# Fitting a minibinder to a Glaciimonas phosphatase

How do you grip a surface where oily side chains lie among charged ones? Covering the oily groups is favorable, but taking water away from a charge is costly unless a partner replaces it. A 66-residue minibinder faces this problem on a protein-tyrosine-phosphatase from an unclassified Glaciimonas.

Target sequence: MINTILVLCLGNICRSPMAEGLFKQALPEKKIFSAGITAMVGHPADPFTIEILQQRGIDISEHRGQGLVSWMVSQADLIMTMDIAQKQYVEQKYPSAKGKVFRLGEYANSDIADPYRKDKAAFEQSYTLINAGVEEWVKRLHKIEQPVRPVKKAAHE

Starting binder: HRFRRSRAARGENPAYRRIHRAHQAFKQLLRKILLQLIMYEDFASDGEARQVRRMRQAVIEILELL

Backbone model:
């Protein structure tokens, strides 16, 4: 089954901690964590990210940015990226990730722009896109855990 | 009595390690196939979507046995 989800962005302070929080809320039984391709290591999540999630009952005040390393890729069953460039980067650097790396916005065919150093409205826009992506992925992951009814036996066996 | 418990570690048996690695690689391959099937289902024609759902269910059942 799909039990471990890794969420990536560049800095691991704006977008991926937001998505991590939303995935954890929706999928409390799974291991969810995040990292950055060019991470701001040791930094807390952006104050706007913390505020937006806090307003929705999600506390990420303990988040600290961490860099993407090879063991994280190995542990993950599913890897989420914010855009196509991050997906391509991860697949090139970690060939073993091919087949389990997808954009968070894949079902809407959208990239999720970096709100870093922008105003709260930019972070709210990122939240809207991130939350929509999380909801679509959660829906599909639930299909994996709810088997389709078997086809009735063939009369000719 | 207390000295025996650490010597039962399965990770030290070469044959067990080989089987375990093969089992884990097979699970990973099946999980990747599963992800591709759920992606493909959204873009498949109605006839293909039914076949994709059957394949998805079969992969899930194999993963549950492993």
């Amino acid at each position: 089954m799909i039990n471990t989800i890794l969420v990536l962005c560049l800095g691991n302070i704006c977008r991926s901690p937001m998505a991590e929080g939303l995935f954890k809320q929706a999928l409390p039984e799974k291991k969810i964590f995040s990292a950055g391709i060019t991470a701001m290591v040791g930094h807390p999540a952006d104050p706007f990210t913390i505020e937006i999630l806090q307003q929705r009952g999600i506390d990420i005040s303990e988040h600290r940015g961490q860099g993407l390393v090879s063991w994280m890729v190995s542990q993950a069953d599913l890897i989420m990226t914010m855009d196509i460039a991050q997906k391509q980067y991860v697949e090139q650097k970690y060939p073993s990730a091919k087949g389990k790396v997808f954009r968070l916005g894949e079902y809407a065919n959208s990239d999720i722009a970096d709100p870093y150093r922008k105003d709260k409205a930019a972070f709210e826009q990122s939240y809207t896109l991130i939350n929509a992506g999380v909801e679509e992925w959660v829906k599909r992951l639930h299909k994996i855990e709810q088997p389709v009814r078997p086809v009735k036996k063939a009369a000719h066996e | 009595h207390r000295f025996r418990r650490s010597r039962a570690a399965r990770g030290e048996n070469p044959a067990y390690r080989r089987i375990h690695r093969a089992h884990q690689a097979f699970k990973q391959l099946l999980r990747k196939i599963l992800l591709q099937l759920i992606m493909y289902e959204d873009f498949a024609s109605d006839g293909e979507a039914r076949q994709v759902r059957r394949m998805r269910q079969a992969v899930i059942e194999i993963l549950e046995l492993l």

All structures and effects here come from computer evaluation of the interface, not from experiment. Each round alters the running best, which is initially the starting binder.

## Round 1: L35->N and M39->F

What happens when helix 2 takes a polar asparagine at 35 and an aromatic ring at 39? The modelled interaction gets much weaker, and both changes are dropped.

Binder L35 normally nestles among target I2, L78, K100 and F102, while binder M39 lies against target F102, E106, Y107 and W137. The variant cannot be placed reliably. An amide plausibly suits that oily patch poorly, though the changes are not separated.

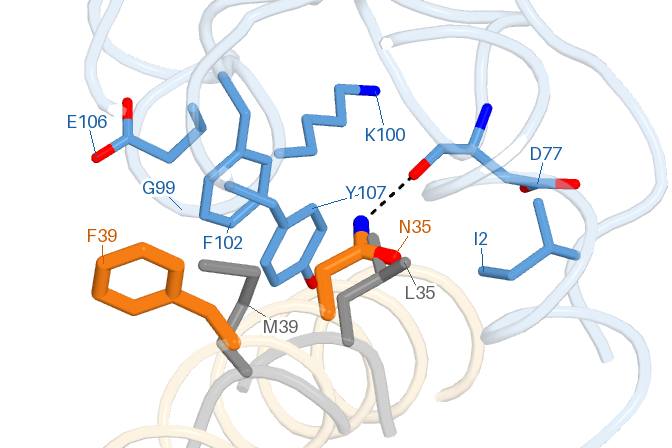
L35->N and M39->F near target I2, F102 and Y107, with old side chains in gray, new ones in orange and target residues in blue. The close-ups each come from a single predicted structure, whose polar contacts are dashed; some don't hold up in repeat predictions, and the text doesn't count them.

## Round 2: E41->K, R50->Q and L63->F

How does a charge reversal on helix 2 combine with two changes on helix 3? The predicted effect is strongly negative, so the starting binder stays.

Binder F63 leans on target M1 more than leucine does, but position 41 loses its faint contact with target K143, and position 50 stays unengaged. Elsewhere, binder Q36 loses its hydrogen bond to target G99, and binder K32 and I60 leave target K100 and I144, respectively. Repulsion between the new lysine and target K143 may contribute.

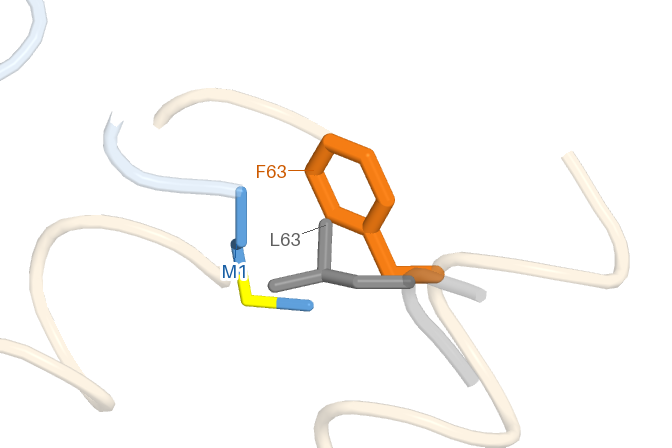
L63->F beside target M1.

## Round 3: R53->E and R54->A

Does replacing two arginines on helix 3 matter? The pair is predicted to be harmless but no improvement, and is not kept.

Neither position holds the target before or after, which probably explains the tolerance. Binder Q57 slips off target V148 at no evident cost.

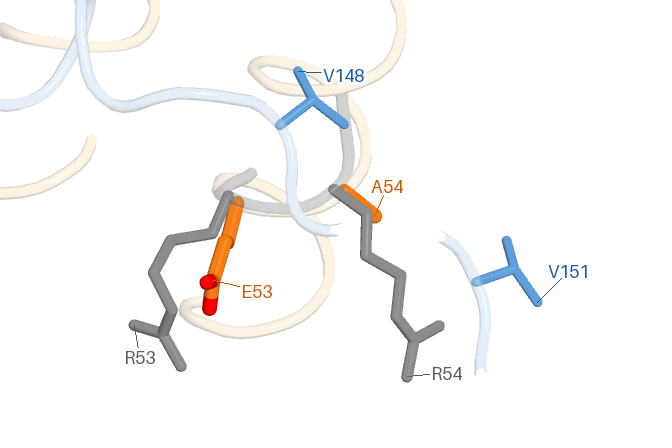
R53->E and R54->A, with target V148 and V151.

## Round 4: K32->W

What does tryptophan do in place of this helix 2 lysine? The binder is predicted to bind far more weakly, and lysine stays.

Binder K32 hydrogen-bonds to the backbone of target S96 and K98 and rests along target G99 and K100. Tryptophan retains only the glycine contact. A flexible chain tipped with an ammonium group can serve several backbone carbonyls, which a rigid indole apparently cannot do here.

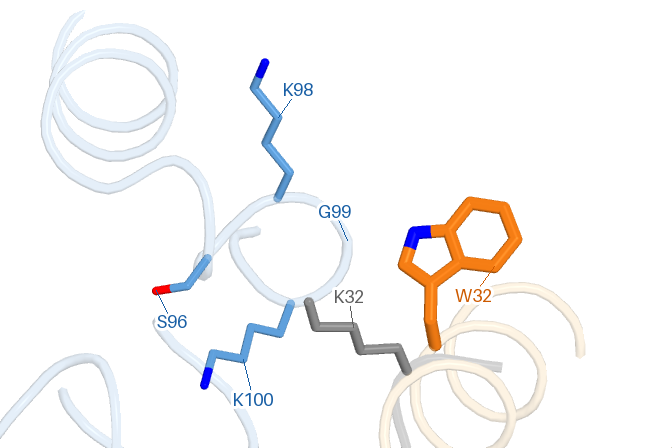
K32->W beside target S96, K98, G99 and K100.

## Round 5: R31->K

Does the kind of positive side chain matter one position earlier? The modelled interaction gets stronger, and K31 joins the running best.

Both residues form a salt bridge with target D77, hydrogen-bond to the backbone of target M1 and lie against target I2. Lysine's smaller tip may fit more comfortably, but the unchanged contacts do not explain the gain.

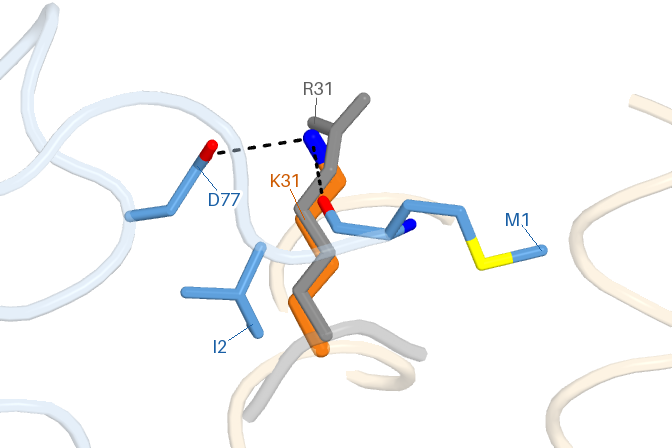
R31->K with target M1, I2 and D77.

## Round 6: L35->F and E64->F

How do phenylalanines fare on helices 2 and 3? By the model, this variant is far less likely to bind, and it is set aside.

The changes replace the leucine seated among target I2, L78, K100 and F102 and a glutamate resting on target M1. No dependable bound arrangement emerges. Together with round 1, this suggests that binder position 35 needs the right shape as well as oiliness, though neither round isolates it.

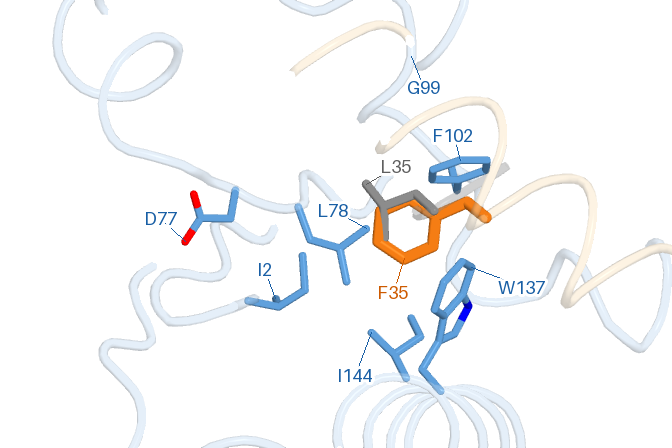
L35->F among target I2, L78, F102 and W137.

## Round 7: I38->L and E64->R

What comes of moving a methyl branch at 38 and reversing the charge at 64? The design is predicted to bind more tightly, and both changes are carried forward.

On helix 2, L38 keeps isoleucine's contacts with target R140 and I144 and also reaches target K143. On helix 3, R64 still rests on target M1, now joined by binder L63. A closer fit on either helix could account for the gain.

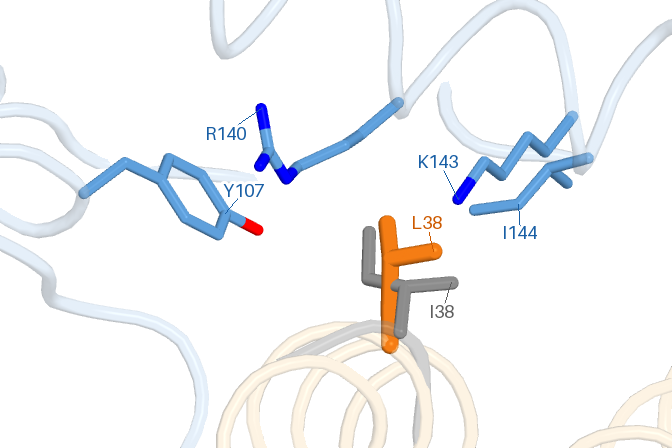
I38->L near target Y107, R140, K143 and I144.

## Round 8: L38->K and R56->K

What if positions 38 and 56 both become lysine? The pair is predicted to be very harmful and is discarded.

Beforehand, binder L38 covers target R140, K143 and I144, while R56 on helix 3 only grazes target K143. Afterward, the binder's placement is uncertain. One likely problem is a positive charge replacing hydrocarbon beside two positive target residues.

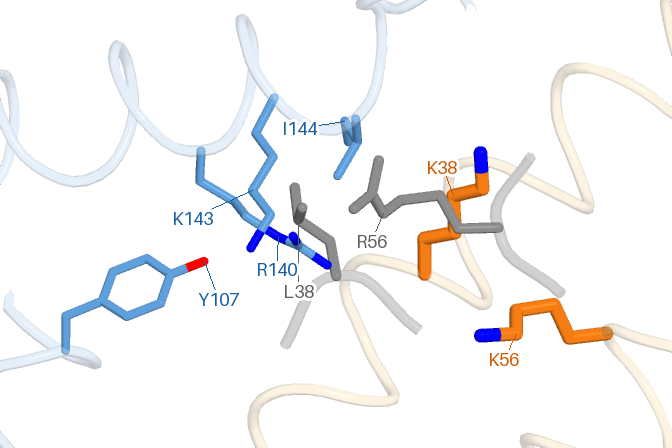
L38->K and R56->K near target R140, K143 and I144.

## Round 9: Q36->N, Y40->R and R53->E

How does a shorter amide fare alongside two changes in charge? The modelled interaction gets weaker, leaving the running best in place.

Binder N36 preserves the hydrogen bond to the backbone of target G99, position 40 stays out of contact, and binder E53 just brushes target K143. The contact with target Y107 and the salt bridge to target R140 pass from binder D42 to E41. This hints that helix 2 shifts, though no single change can be blamed.

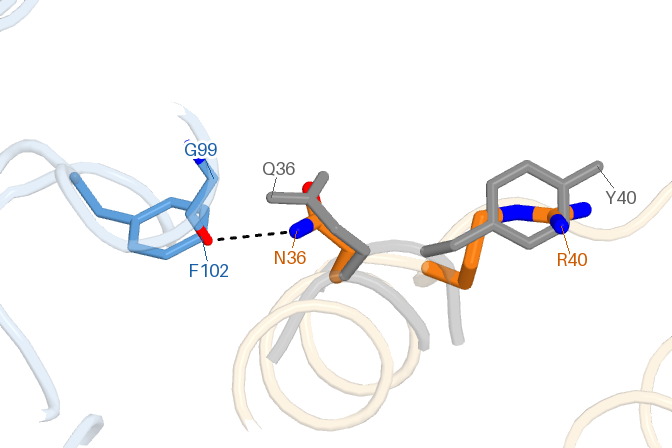
Q36->N and Y40->R, with target G99 and F102.

## Round 10: L34->F, E41->F and R56->K

What do two rings on helix 2 and a lysine on helix 3 bring? The predicted effect is sharply negative, and none is kept.

In the running best, binder L34 meets target I144, while binder E41 and R56 skim target K143. The variant has no trustworthy placement. The rings may crowd the interface, but R56->K, shared with round 8, is also a suspect.

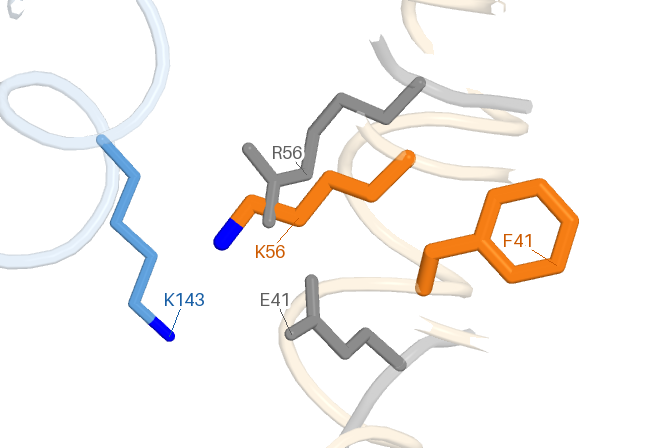
R56->K and E41->F near target K143, with the variant laid onto the earlier design's pose.

## Round 11: L34->M, M39->A and L63->V

What follows when one nonpolar side chain lengthens and two shrink? The binder is predicted to bind much more weakly, so the running best stands.

Binder M34 keeps target I144 and adds target I2. However, binder A39 scarcely reaches target F102 and Y107 and loses target E106 and W137, while binder V63 nearly lets go of target M1. The smaller residues probably leave too much nonpolar surface uncovered.

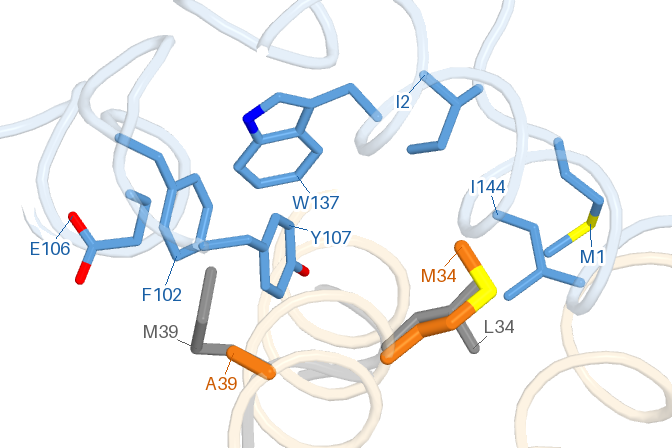
M39->A and L34->M with target I2, F102, Y107, W137 and I144.

## Round 12: L38->E, M39->F and Q57->L

How does the binder respond to an acid at 38, a ring at 39 and leucine at 57? It is less likely to bind, by the model, and the changes are dropped.

Binder E38 forms salt bridges with target R140 and K143, but these may not repay the cost of pulling water off a carboxylate. Binder F39 keeps methionine's partners except target W137, and binder L57 touches target V148 as glutamine does. Binder R56 also ends up near the like charge of target K143, another possible penalty.

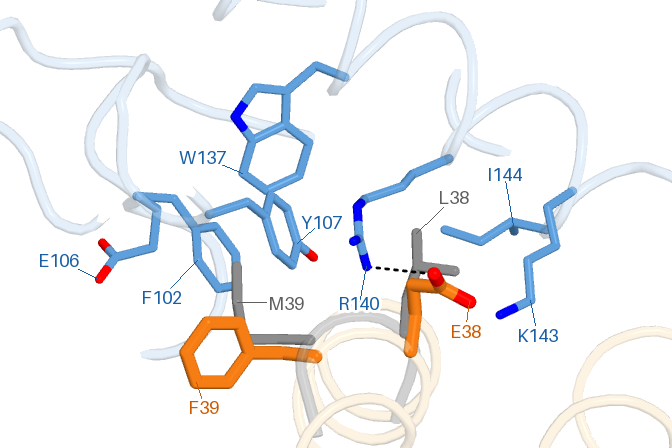
L38->E and M39->F with target F102, W137, R140 and K143.

## Round 13: Q36->E and R56->H

What is the effect of glutamate at 36 with histidine at 56? The combination is predicted to be harmful and is not adopted.

Glutamine's amide donates a hydrogen bond that glutamate cannot, which fits the lost link to the backbone of target G99. Binder H56 settles against target I144, but binder L34 leaves that residue and binder L63 leaves target M1. Any of these losses could matter.

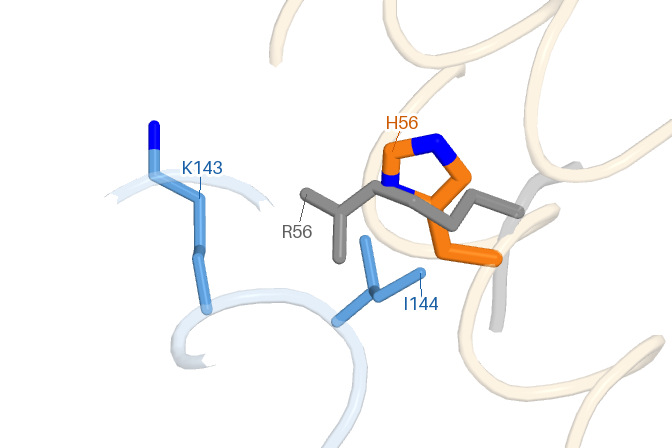
R56->H beside target K143 and I144.

## Round 14: M39->V, D42->P and F43->R

What happens when the far end of helix 2 takes valine, proline and arginine? The predicted effect is positive, and all three enter the running best.

Binder V39 gives up target Y107 but, unlike alanine or phenylalanine, still reaches target W137 along with F102 and E106. Binder P42 stays against target Y107 and trades the salt bridge with target R140 for close packing. Where F43 has no lasting partner, binder R43 forms a salt bridge with target E106 and a hydrogen bond to its backbone. The backbone of binder L38 also gains a hydrogen bond to target Y107. These new polar links plausibly help, but the credit belongs to the set.

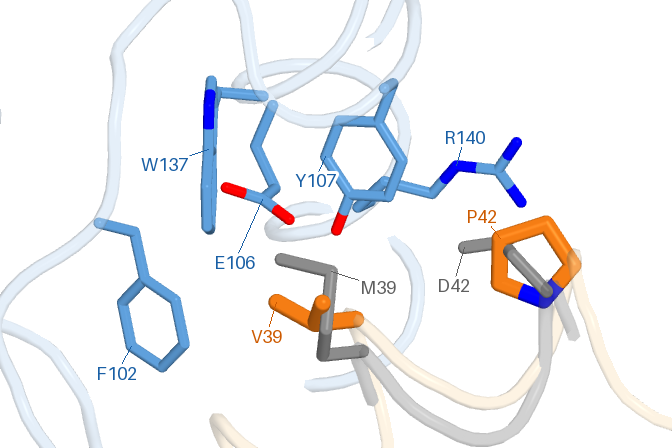
M39->V and D42->P with target F102, E106, Y107, W137 and R140.

## Round 15: I60->V

Does removing one carbon from this helix 3 residue register? The modelled interaction is about as strong as before, and isoleucine is retained.

Valine touches target M1 and I144 just as isoleucine does, so the extra carbon seems dispensable.

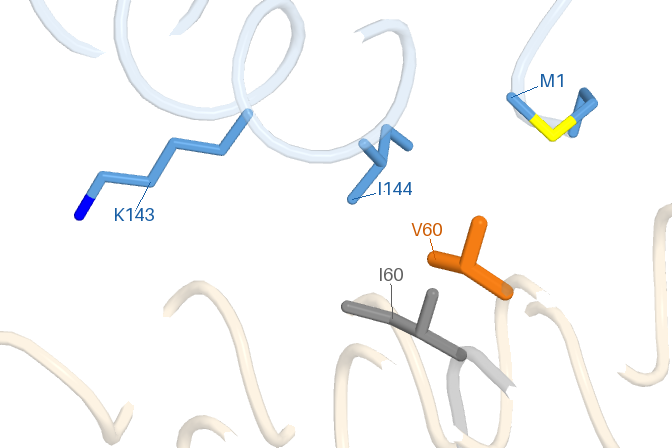
I60->V near target M1, K143 and I144.

## Round 16: E41->M

What if this helix 2 acid becomes a neutral methionine? The design is predicted to bind far more weakly, so E41 stays.

Its own slight contact with target K143 disappears. So do contacts between binder Q36 and target F102, binder V39 and target E106, and binder L63 and target M1. The acid may help position the binder through longer-range attraction, since its direct contact hardly explains so large an effect.

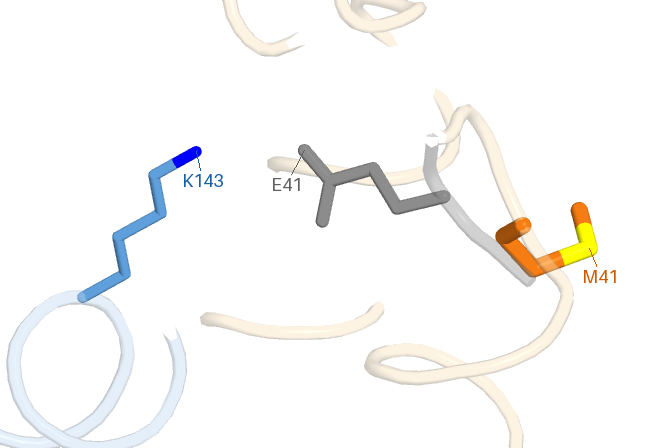
E41->M beside target K143.

## Round 17: R4->P and I62->A

How do proline in an early loop and alanine on helix 3 affect things? The predicted effect is roughly neutral, and neither is carried forward.

Both positions stay clear of the target before and after. Binder P42 loses touch with target R140, apparently at little cost.

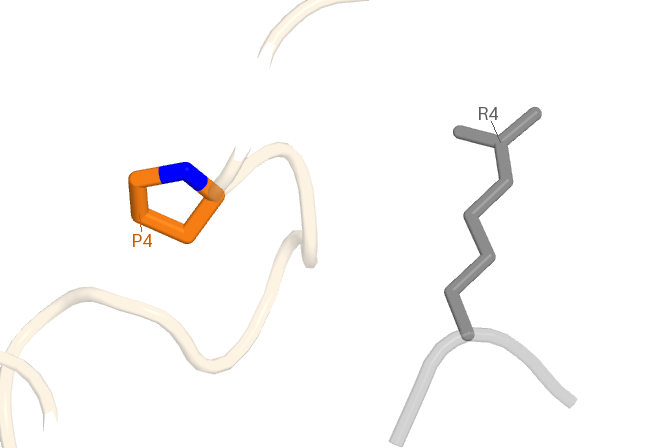
R4->P, with the old binder laid onto the new pose and no target residue close enough to draw.

## Round 18: A15->E and I60->V

What does valine at 60 do when paired with an acid early in helix 2? By the model, binding is about equally likely, and the running best is unchanged.

Binder position 15 has no stable target partner in either form, and V60 again preserves the contacts with target M1 and I144.

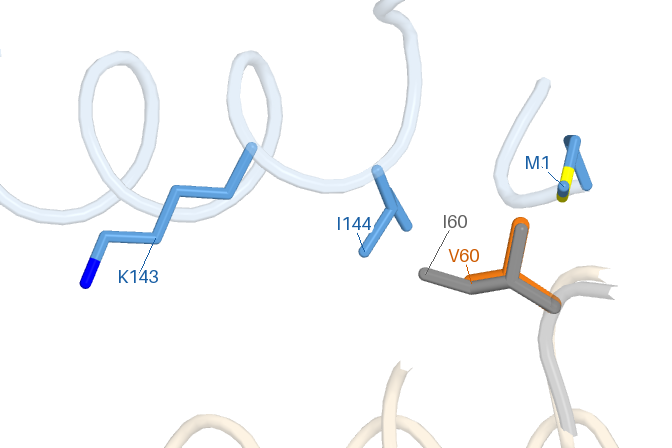
I60->V alongside target M1, K143 and I144.

## The resulting design

The overall best is the round 14 design, which carries R31->K, I38->L, M39->V, D42->P, F43->R and E64->R. It is predicted to bind far more tightly than the starting binder, and its interface is modelled with confidence.

Final binder: HRFRRSRAARGENPAYRRIHRAHQAFKQLLKKILLQLLVYEPRASDGEARQVRRMRQAVIEILRLL

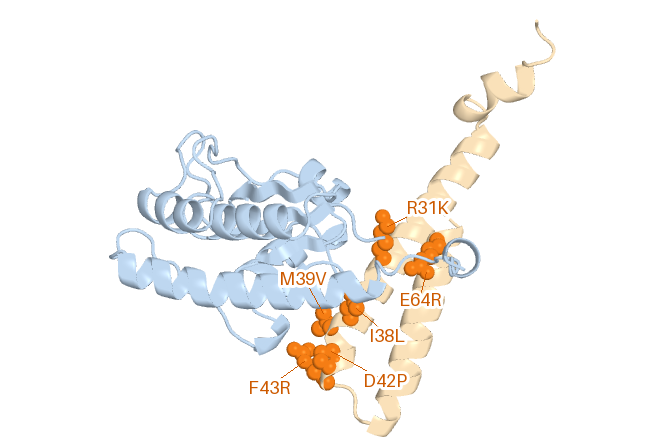
The whole final complex, with the target in pale blue, the binder in pale orange and side chains that differ from the start as orange spheres.

## What this target wants from a binder

The predictions favor a strip of medium-sized aliphatic side chains along helix 2. Binder L35 covers target I2, L78 and F102, binder L34 and L38 meet target I144, and binder V39 reaches target F102 and W137. Binder P42 extends the strip to target Y107. Helix 3 supports it by surrounding target M1 with L63, R64 and either isoleucine or valine at 60.

Around that strip, the predictions favor hydrogen-bond donors. Lysine is preferred to arginine at binder 31, opposite target D77, and binder R43 pairs with target E106. Binder K32, Q36 and R64 hold the target's loop backbone at S96 and K98, G99, and Q146, respectively. Glutamate is favored at binder 41 despite its slight contact.

The clearest things to avoid, by the model, are tryptophan at 32 and methionine at 41, each tested alone. Combined changes also argue, less directly, against polar or aromatic residues at 35, an acid at 36, either charge at 38, and alanine or phenylalanine at 39.